# Editing a nanobody against a probable chorismate pyruvate-lyase

The starting design is a nanobody that sits across an early loop and helix of its target, a probable chorismate pyruvate-lyase from Propionivibrio, and along a late helix. Nothing here is measured: the structures are predicted, and the binding outcomes are computed from them.

Target: MAAPSRKPWRRHWPGPRRPAAFRQWLLDDGSLTARLQRRGKFSLRVVAQGLATPTADEAALFGLGPTQQARIREVVLSVDGTPLVFAHTVLPTQPRGPLTRWIARLGNRSLGSMLFRHPGFSRTPLLCQPIDRRGNLHRRAVEALGIAPDTTLWARRSSFAFATQRLLVTEIFSPALWSALAAEAVTKTPQRVRTPESGA

Starting design: QVQLVESGGGLVQPGGSLRLSCAASGFALRSYFASWVRQAPGEGFEWVSSIFPDGDTLDGDSAKGRFTTSRDDAKNTLYLQMSNLQPEDTGVYYCATSRFIFGPGEYDSWGQGTQVTVSS

Modelled complex:
């Protein structure tokens, strides 16, 4: 098994930076589900749901012991049949409360679409991390998204608080999203590209 | 004073190879999202491939398995290595850069293009 990632989660990563539009997807604190729905036919597939041990860094955020289980839900979000996002949600087993019941009844519905409509939640700032083959969740994500195992992925993470409960959501983006956006950018600029005039 | 100049195009037979270059001046290419874009006769523009500032690449369907995009920061030059070329790859190849892409189809700079012709 790959060792747990030692890279920090950051709002802004030093060194080479993604273009601003990619950062907008990583740091957009609105509903990711709503944003994906505007791109085409949205679908959600539950790939895992139940009690499991979170990653060491997730456990640390909740003060859980190294073998202590939490409620974990993993889904793939797709648009027009293309998997674009792997989402990993961690909810501690205690305290129980509205999120416990709500997640149990969620089925194939998006957690994010419900949370953003409810006035009683709060959210921590989104943090990002590049995830390579040694990083937490990478193997799960590449398998679920159906992409090459050596692909470096970008992830974002925040926690939500509601009533007495908190949960952590990690969302890992497929390169297929970036490719679609790059292709769209080209088709929206043809009027600005002149026929070459210099004959050099 | 910002310029992108493509070179390396030409006439090749089907199955052949070419390496295109895009020399940038007036700015550091490493700081930008950079793309190869092509236009076949009578067609619209087609995105071919891109490279991020951190070196990660994105490949369009036409590029997968045949073309490799790379960047030489010391030479401030973007490359497209093309192999197994087919007549459908004929067109003018442009490089384009953006600091802020995924707005409404916006690239900051475009080169003049280099002609690639694949025919027997």
């Amino acid at each position: 098994m790959a060792a747990p990632s030692r890279k920090p989660w950051r709002r802004h990563w030093p060194g080479p930076r993604r273009p601003a539009a990619f950062r907008q997807w990583l740091l957009d604190d609105g509903s990711l589900t709503a944003r994906l729905q505007r791109r085409g036919k949205f679908s959600l597939r539950v790939v895992a749901q139940g009690l499991a041990t979170p990653t060491a860094d997730e456990a640390a955020l909740f003060g859980l012991g190294p073998t202590q289980q939490a409620r974990i839900r993993e889904v793939v979000l797709s648009v027009d049949g293309t998997p674009l996002v792997f989402a990993h949600t961690v909810l501690p087993t205690q305290p129980r409360g509205p999120l416990t019941r709500w997640i149990a009844r969620l089925g194939n519905r998006s957690l994010g679409s419900m949370l953003f409509r409810h006035p009683g939640f709060s959210r921590t700032p989104l943090l990002c991390q590049p995830i390579d083959r040694r990083g937490n969740l990478h193997r799960r994500a590449v398998e679920a998204l159906g992409i090459a195992p050596d692909t470096t992925l970008w992830a974002r993470r925040s926690s939500f608080a509601f009533a007495t409960q908190r949960l952590l959501v990690t969302e890992i983006f497929s390169p297929a999203l970036w490719s679609a956006l790059a292709a769209e950018a080209v088709t929206k600029t043809p009027q600005r590209v002149r026929t070459p005039e210099s004959g050099a | 004073q910002v310029q992108l100049v493509e070179s390396g195009g030409g006439l090749v037979q089907p199955g052949g190879s070419l390496r295109l270059s895009c020399a940038a001046s007036g700015f550091a290419l490493r700081s930008y999202f950079a793309s190869w874009v092509r236009q076949a006769p009578g067609e619209g523009f087609e995105w071919v491939s891109s490279i991020f500032p951190d070196g990660d690449t994105l490949d369009g369907d036409s590029a997968k398995g045949r073309f490799t995009t790379s960047r030489d920061d010391a030479k401030n030059t973007l490359y497209l290595q093309m192999s197994n070329l087919q007549p459908e790859d004929t067109g003018v190849y442009y490089c384009a850069t953006s600091r802020f892409i995924f707005g409404p189809g916006e690239y900051d700079s475009w080169g003049q293009g280099t002609q690639v012709t694949v025919s027997s």

Numbering is sequential along each chain, without an antibody scheme. The binder's CDR2 meets target Pro16 to Pro19, CDR1 and CDR3 reach both regions, and the framework covers target Ser179 to Thr189. Each design is built on, and compared with, the template, the best design so far. Residues belong to the binder unless labelled as the target's.

## Design 1: glutamate in place of Asp59, histidine in place of Phe100, phenylalanine in place of Ile101

Asp59 in CDR2 grazes target Ser179. In CDR3, Phe100 rests on target Ala20, and Ile101 brushes target Pro19, Ala21 and Ala185. How do these edits rate for binding?

Prediction: Beneficial, most likely. Glu59 still grazes the serine, His100 has no lasting contact, and Phe101 reaches target Leu181. That nonpolar contact may help, though no edit is isolated. All three enter the template.

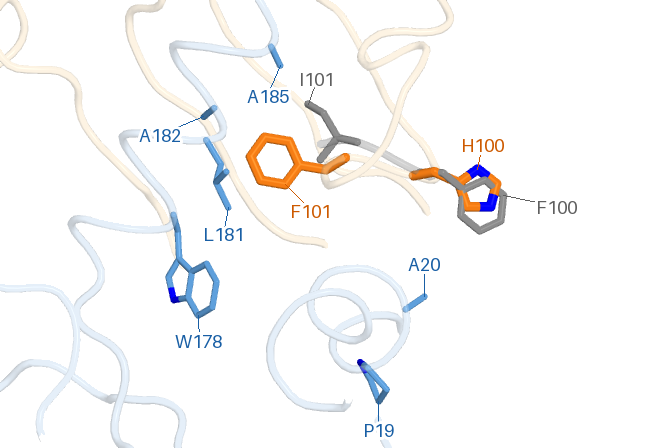
Phenylalanine in place of Ile101 and histidine in place of Phe100 near target Ala20 and Leu181, with old side chains gray, new ones orange and target residues blue. The close-ups each come from a single predicted structure, whose polar contacts are dashed; the description keeps to bonds found in a majority of the models.

## Design 2: leucine in place of Phe52, threonine in place of Asp54, serine in place of Gly103

In CDR2, Phe52 lies against target Arg18 and Phe22, and Asp54 forms a salt bridge with that arginine. Gly103 in CDR3 has no regular partner. Is this a gain or a loss for binding?

Prediction: A large loss. No reliable pose emerges. Removing both a ring and a charge beside the arginine is a plausible cause.

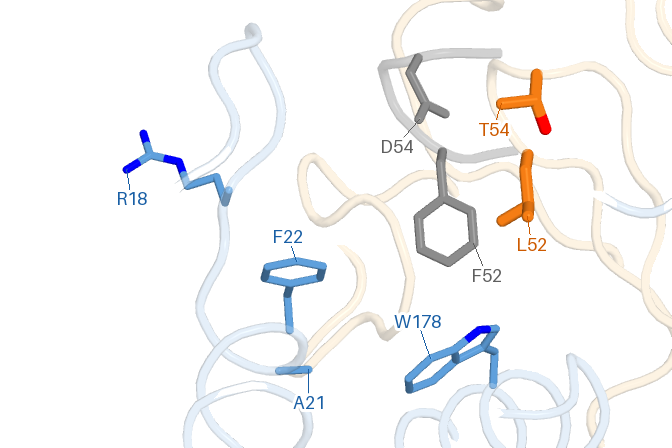
Leucine in place of Phe52 and threonine in place of Asp54, near target Arg18 and Phe22.

## Design 3: tyrosine in place of Phe52, glutamate in place of Gly103, phenylalanine in place of Tyr107

Phe52 touches target Arg18 and Phe22, Gly103 is free, and Tyr107 in CDR3 covers target Ala185 and Val186. Is binding diminished?

Prediction: Yes, greatly. Tyr52 trades target Phe22 for Pro19, Phe107 keeps only target Val186, and Glu103 makes glancing contacts. Both aromatic positions may be sensitive to a single hydroxyl, but their effects cannot be separated.

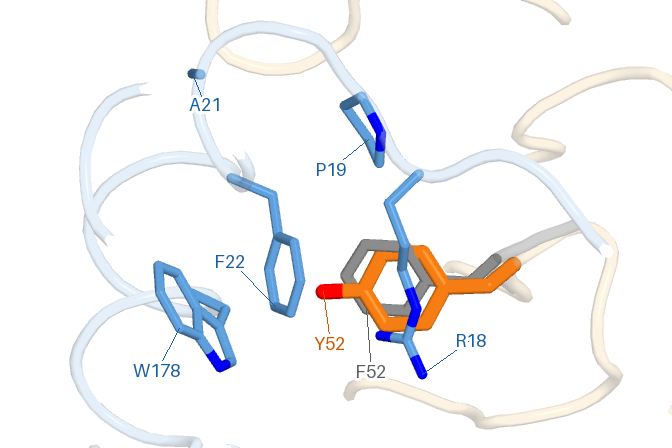
Tyrosine in place of Phe52, near target Arg18, Pro19 and Phe22.

## Design 4: proline in place of Asp54, serine in place of Phe102

Asp54 pairs with target Arg18, while Phe102 in CDR3 nestles among target Ala21, Phe22, Trp178 and Leu181. How would you characterise the outcome?

Prediction: Impaired binding. Pro54 only skims target Pro16, and Ser102 meets target Gln24. New packing by Phe33 and Phe101 apparently cannot replace the salt bridge and the ring.

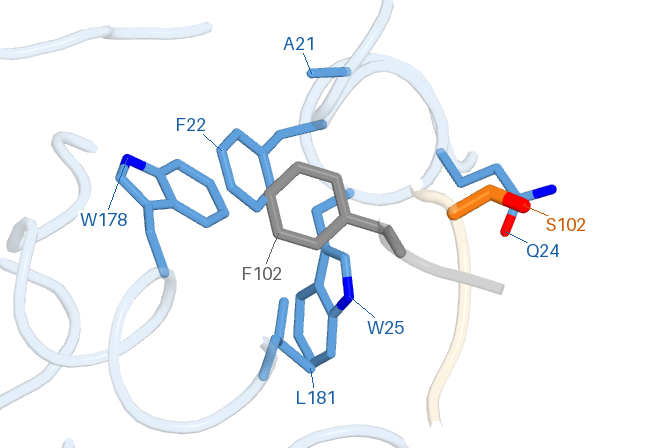
Serine in place of Phe102, near target Phe22, Gln24 and Leu181.

## Design 5: leucine in place of Gly105

Gly105 in CDR3 makes no consistent contact. What is the net effect on binding?

Prediction: A large net gain. Leu105 settles against target Pro19, Phe22 and Ala185, probably filling a nonpolar gap between the two regions. The pose shifts: Phe33 gains target Phe22, and Phe101 and Tyr107 form hydrogen bonds to the backbone of target Ala20 and Ala182, respectively. Pro53 and Phe102 each lose a contact. This becomes the template.

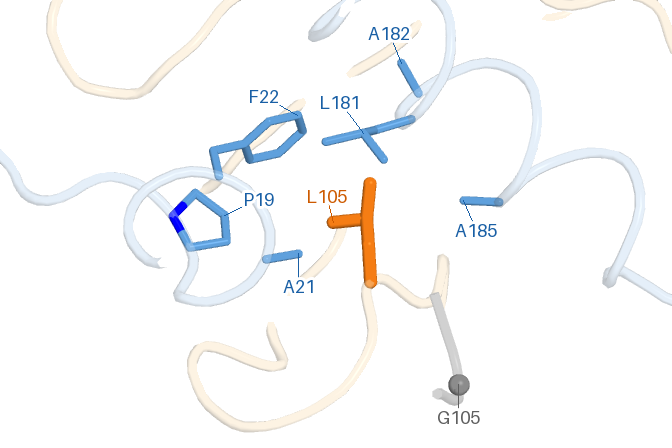
Leucine in place of Gly105 near target Pro19, Phe22 and Ala185, with the old binder laid onto the new pose.

## Design 6: glycine in place of Arg30, alanine in place of Phe101

Arg30 in CDR1 has no stable partner, and Phe101 makes a backbone hydrogen bond with target Ala20. How does this pair rate?

Prediction: Beneficial, most likely. Gly30 and Ala101 touch the target only lightly, but Phe52 gains target Trp178 and Pro53 regains target Arg17. Trimming may let CDR2 seat better, and removing a positive charge may suit this arginine-rich loop. Both edits join the template.

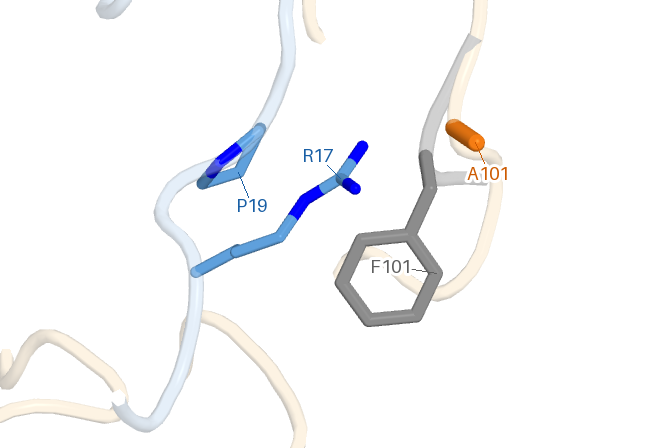
Alanine in place of Phe101, near target Arg17 and Pro19.

## Design 7: valine in place of Ser50, glycine in place of Asp56

In CDR2, Ser50 grazes target Ala182, and Asp56 makes a second salt bridge with target Arg18. Is this a gain or a loss?

Prediction: A large loss. The binder cannot be placed with confidence. The missing charge is a likely cause, though valine could also crowd the interface.

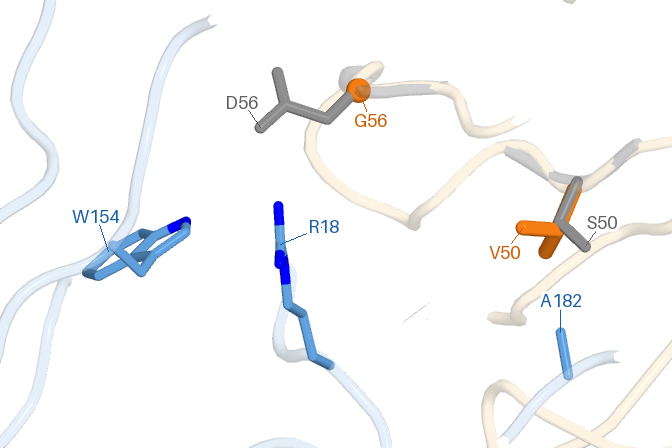
Glycine in place of Asp56 and valine in place of Ser50 near target Arg18 and Ala182, laid onto the template's pose.

## Design 8: isoleucine in place of Thr57, aspartate in place of Glu59, glycine in place of Leu105

Thr57 in CDR2 is unengaged, Glu59 brushes target Ser179, and Leu105 contacts target Pro19, Phe22 and Ala185. Is binding diminished?

Prediction: Yes, sharply. Contacts at 57 and 59 are unchanged, but Gly105 merely skims the target. The pose moves and Tyr107 loses its hydrogen bond, probably because the leucine's support is gone.

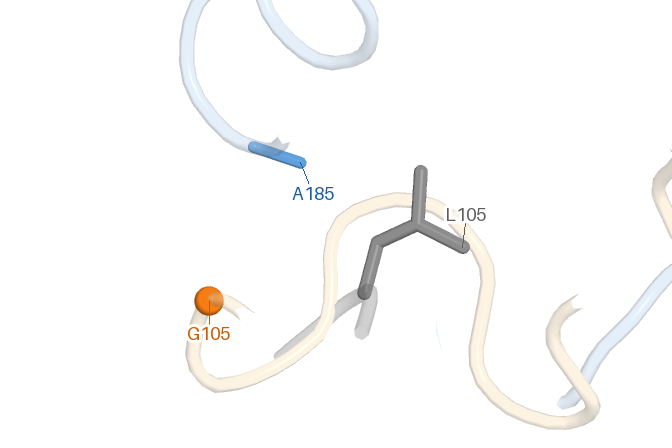
Glycine in place of Leu105 near target Ala185, with the old binder laid onto the new pose.

## Design 9: alanine in place of Pro53, glycine in place of Asp54, aspartate in place of Leu105

Pro53 in CDR2 rests on target Pro16 and Arg17, Asp54 pairs with target Arg18, and Leu105 occupies its nonpolar patch. What outcome do you expect?

Prediction: Severely impaired binding. In a shifted pose, Asp105 forms a salt bridge with target Lys188, but both bridges to target Arg18 vanish. One new ion pair seems poor compensation for these and the leucine's packing.

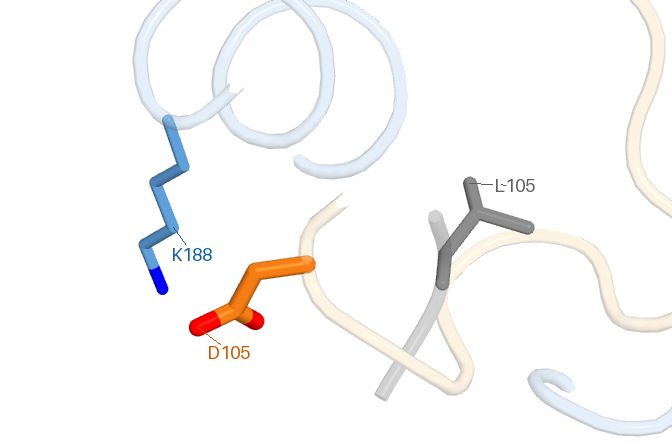
Aspartate in place of Leu105 near target Lys188, with the old binder laid onto the new pose.

## Design 10: isoleucine in place of Tyr107

Tyr107 covers target Ala185 and Val186 and hydrogen-bonds to the backbone of target Ala182. What is the net effect?

Prediction: A large net loss. Ile107 meets target Thr189 instead, the binder shifts, and Phe33 and Phe45 lose contacts. Lacking the ring and hydroxyl, isoleucine probably cannot hold the helix in position.

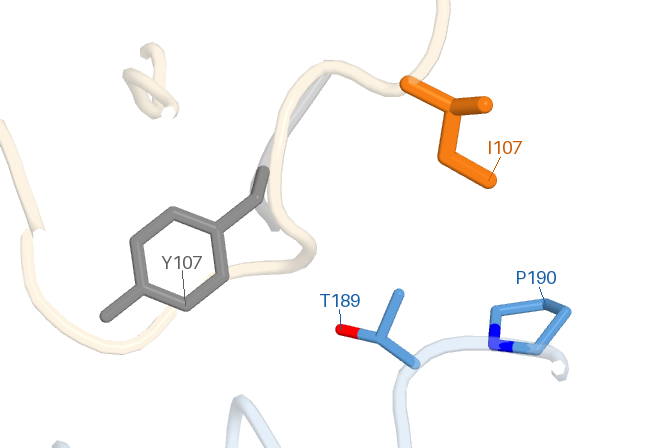
Isoleucine in place of Tyr107 near target Thr189 and Pro190, with the old binder laid onto the new pose.

## Design 11: phenylalanine in place of Gly103, phenylalanine in place of Pro104, glycine in place of Leu105

Gly103 and Pro104 in CDR3 brush target Ala21, while Leu105 spans target Pro19, Phe22 and Ala185. How does this set rate?

Prediction: Very harmful, most likely. Phe103 finds target Ala20, and Phe104 finds target Ala21, Leu181 and Ala182, yet Phe33 and Phe52 lose packing. Neighbouring bulk seems no substitute for the leucine.

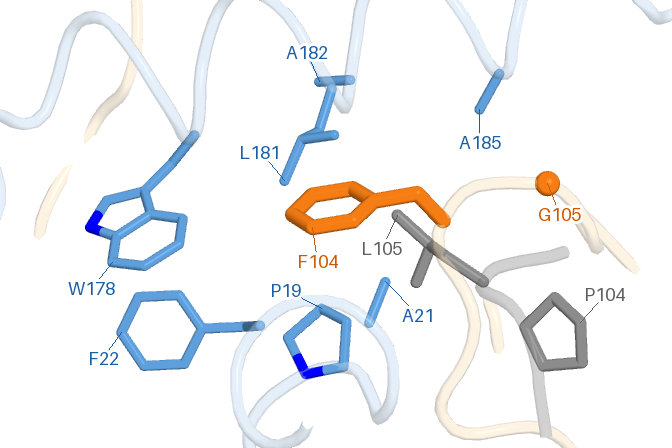
Phenylalanine in place of Pro104 and glycine in place of Leu105 near target Ala21, Leu181 and Ala185, with the old binder laid onto the new pose.

## Design 12: valine in place of Pro53, proline in place of Leu105

Pro53 touches target Pro16 and Arg17, and Leu105 touches target Pro19, Phe22 and Ala185. Is this a gain or a loss?

Prediction: A heavy loss. Val53 keeps only target Pro16, and Pro105 only target Phe22. The pose changes, and Asp54 swaps target Arg18 for Arg23. Moving a rigid proline from one loop to another may reshape both.

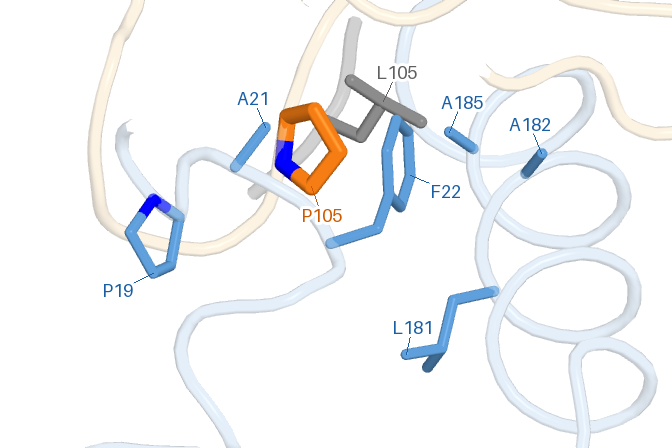
Proline in place of Leu105, near target Pro19, Phe22 and Ala185.

## Design 13: glycine in place of Phe52

Phe52 lies against target Arg18, Phe22 and Trp178. Is binding diminished?

Prediction: Yes, drastically. No dependable pose is found. This lone edit suggests that the ring helps anchor the binder to both target regions.

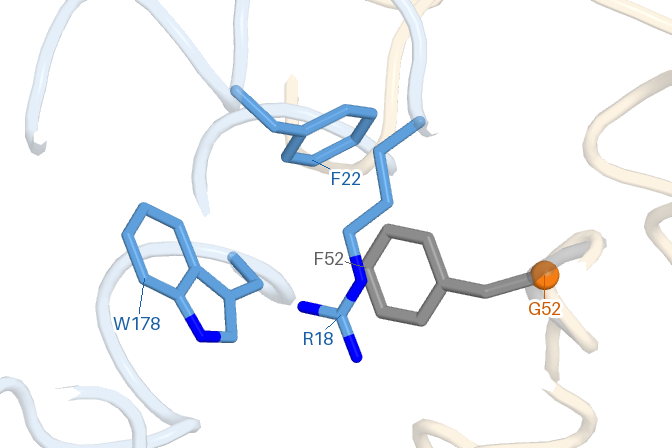
Glycine in place of Phe52 near target Arg18, Phe22 and Trp178, laid onto the template's pose.

## Design 14: threonine in place of Glu59, glutamate in place of Leu105

Glu59 skims target Ser179, and Leu105 sits on its nonpolar patch. How would you characterise this outcome?

Prediction: Greatly impaired binding. Neither new residue holds a contact, and the pose shifts. Glutamate's charge probably keeps it off the patch.

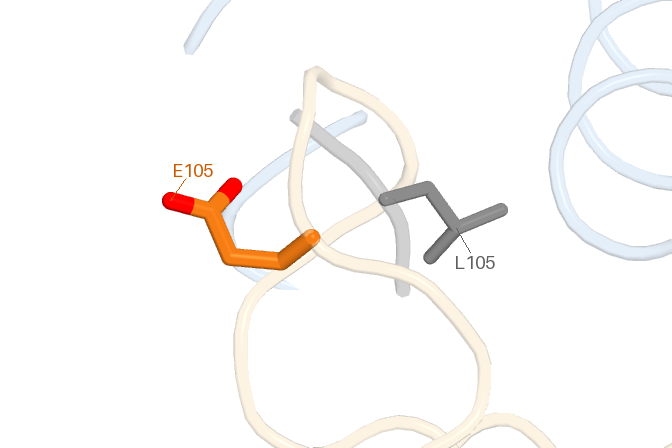
Glutamate in place of Leu105, with the old binder laid onto the new pose and no target residue close enough to draw.

## Design 15: threonine in place of Phe52

The ring of Phe52 meets target Arg18, Phe22 and Trp178. What is the net effect?

Prediction: A net loss, though milder than with glycine. Thr52 only brushes the arginine, and Leu58 takes up contact with target Phe22 as Leu105 loses it. A small side chain apparently fills the ring's space only partly.

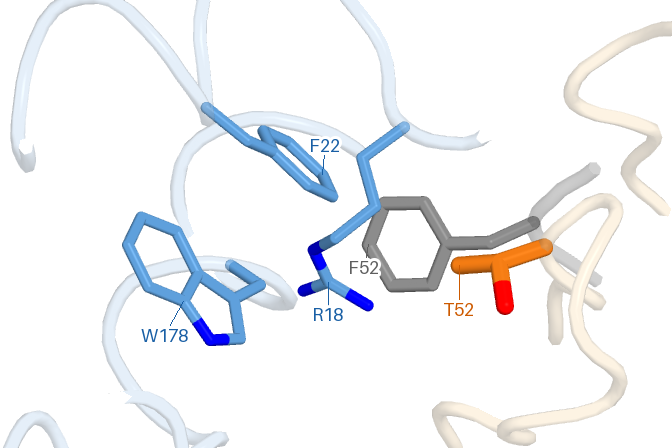
Threonine in place of Phe52, near target Arg18, Phe22 and Trp178.

## Design 16: phenylalanine in place of Leu105

Leu105 contacts target Pro19, Phe22 and Ala185. How does this edit rate?

Prediction: Very harmful, most likely. Phe105 touches the same three residues, so the contacts do not explain the drop. A larger, flat ring may simply fit less well.

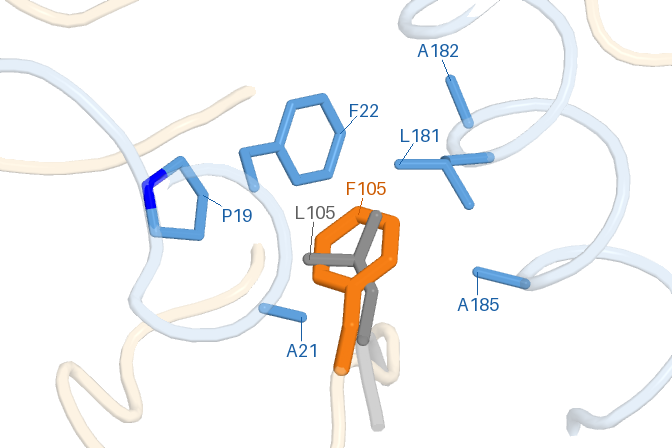
Phenylalanine in place of Leu105, near target Pro19, Phe22 and Ala185.

## Design 17: leucine in place of Asp54, isoleucine in place of Leu58

Asp54 pairs with target Arg18, and Leu58 in CDR2 leans on target Trp178. Is this a gain or a loss?

Prediction: A large loss. Ile58 keeps the tryptophan, Leu54 meets target Trp154, and Leu105 slips off target Pro19. The broken salt bridge is the likeliest cause.

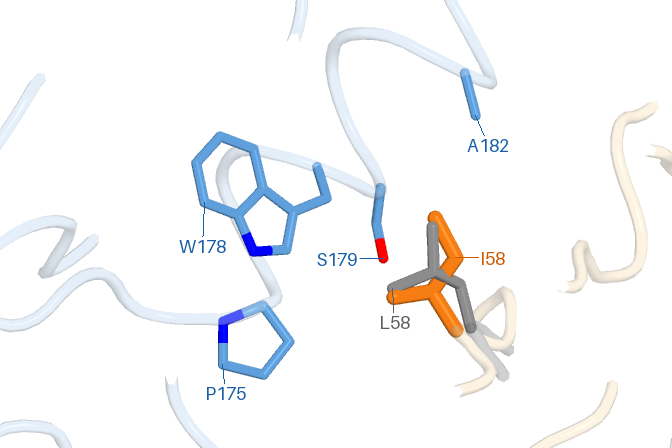
Isoleucine in place of Leu58, near target Trp178 and Ser179.

## Design 18: aspartate in place of Phe52, lysine in place of Leu105, phenylalanine in place of Tyr107

Phe52 and Leu105 flank target Phe22, and Tyr107 hydrogen-bonds to the backbone of target Ala182. Is binding diminished?

Prediction: Yes, severely. No credible pose remains. Two charges at largely nonpolar sites and a missing hydroxyl could all contribute.

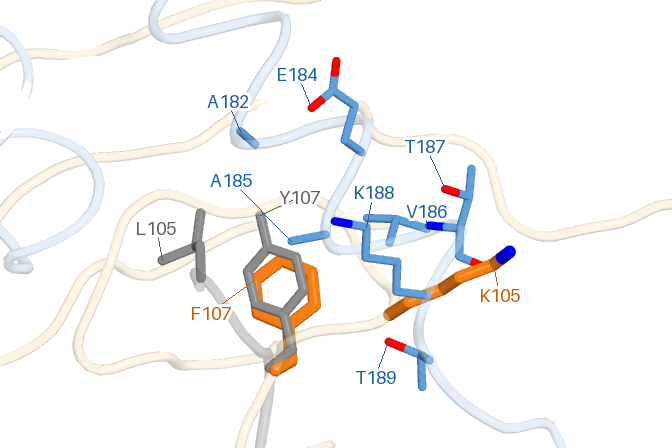
Lysine in place of Leu105 and phenylalanine in place of Tyr107 near target Ala182, Ala185 and Val186, laid onto the template's pose.

## What this target wants from a binder

Design 6 is the best overall, with a confidently modelled interface and far better predicted binding than the start. It carries Gly30, Glu59, His100, Ala101 and Leu105.

Final design: QVQLVESGGGLVQPGGSLRLSCAASGFALGSYFASWVRQAPGEGFEWVSSIFPDGDTLEGDSAKGRFTTSRDDAKNTLYLQMSNLQPEDTGVYYCATSRHAFGPLEYDSWGQGTQVTVSS

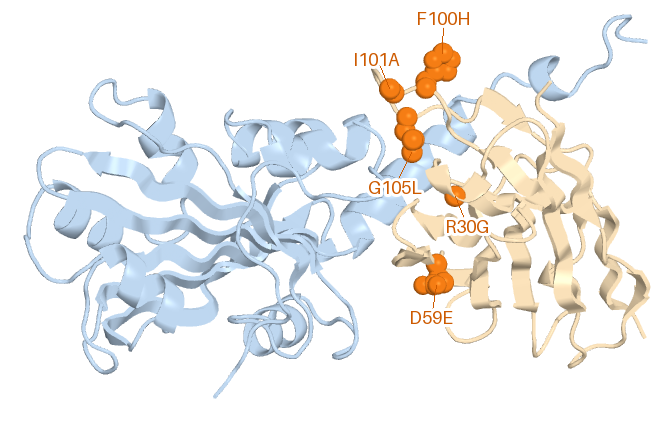
The final complex, with the target pale blue, the binder pale orange and side chains that differ from the start as orange spheres.

The predictions favor leucine at 105 against target Pro19, Phe22 and Ala185, phenylalanine at 52 against target Arg18, Phe22 and Trp178, and tyrosine at 107 along the late helix. Single edits support each choice. They also favor aspartates at 54 and 56 for target Arg18 and proline at 53, although these are tested only in combination. Phe33, Val37, Phe45, Trp47 and Trp110 supply further nonpolar packing and are never varied.

The predictions argue against shrinking the side chain at 52, removing the charges beside target Arg18, giving up tyrosine's ring and hydroxyl at 107, or putting glycine, proline, a charge or a bulky ring at 105.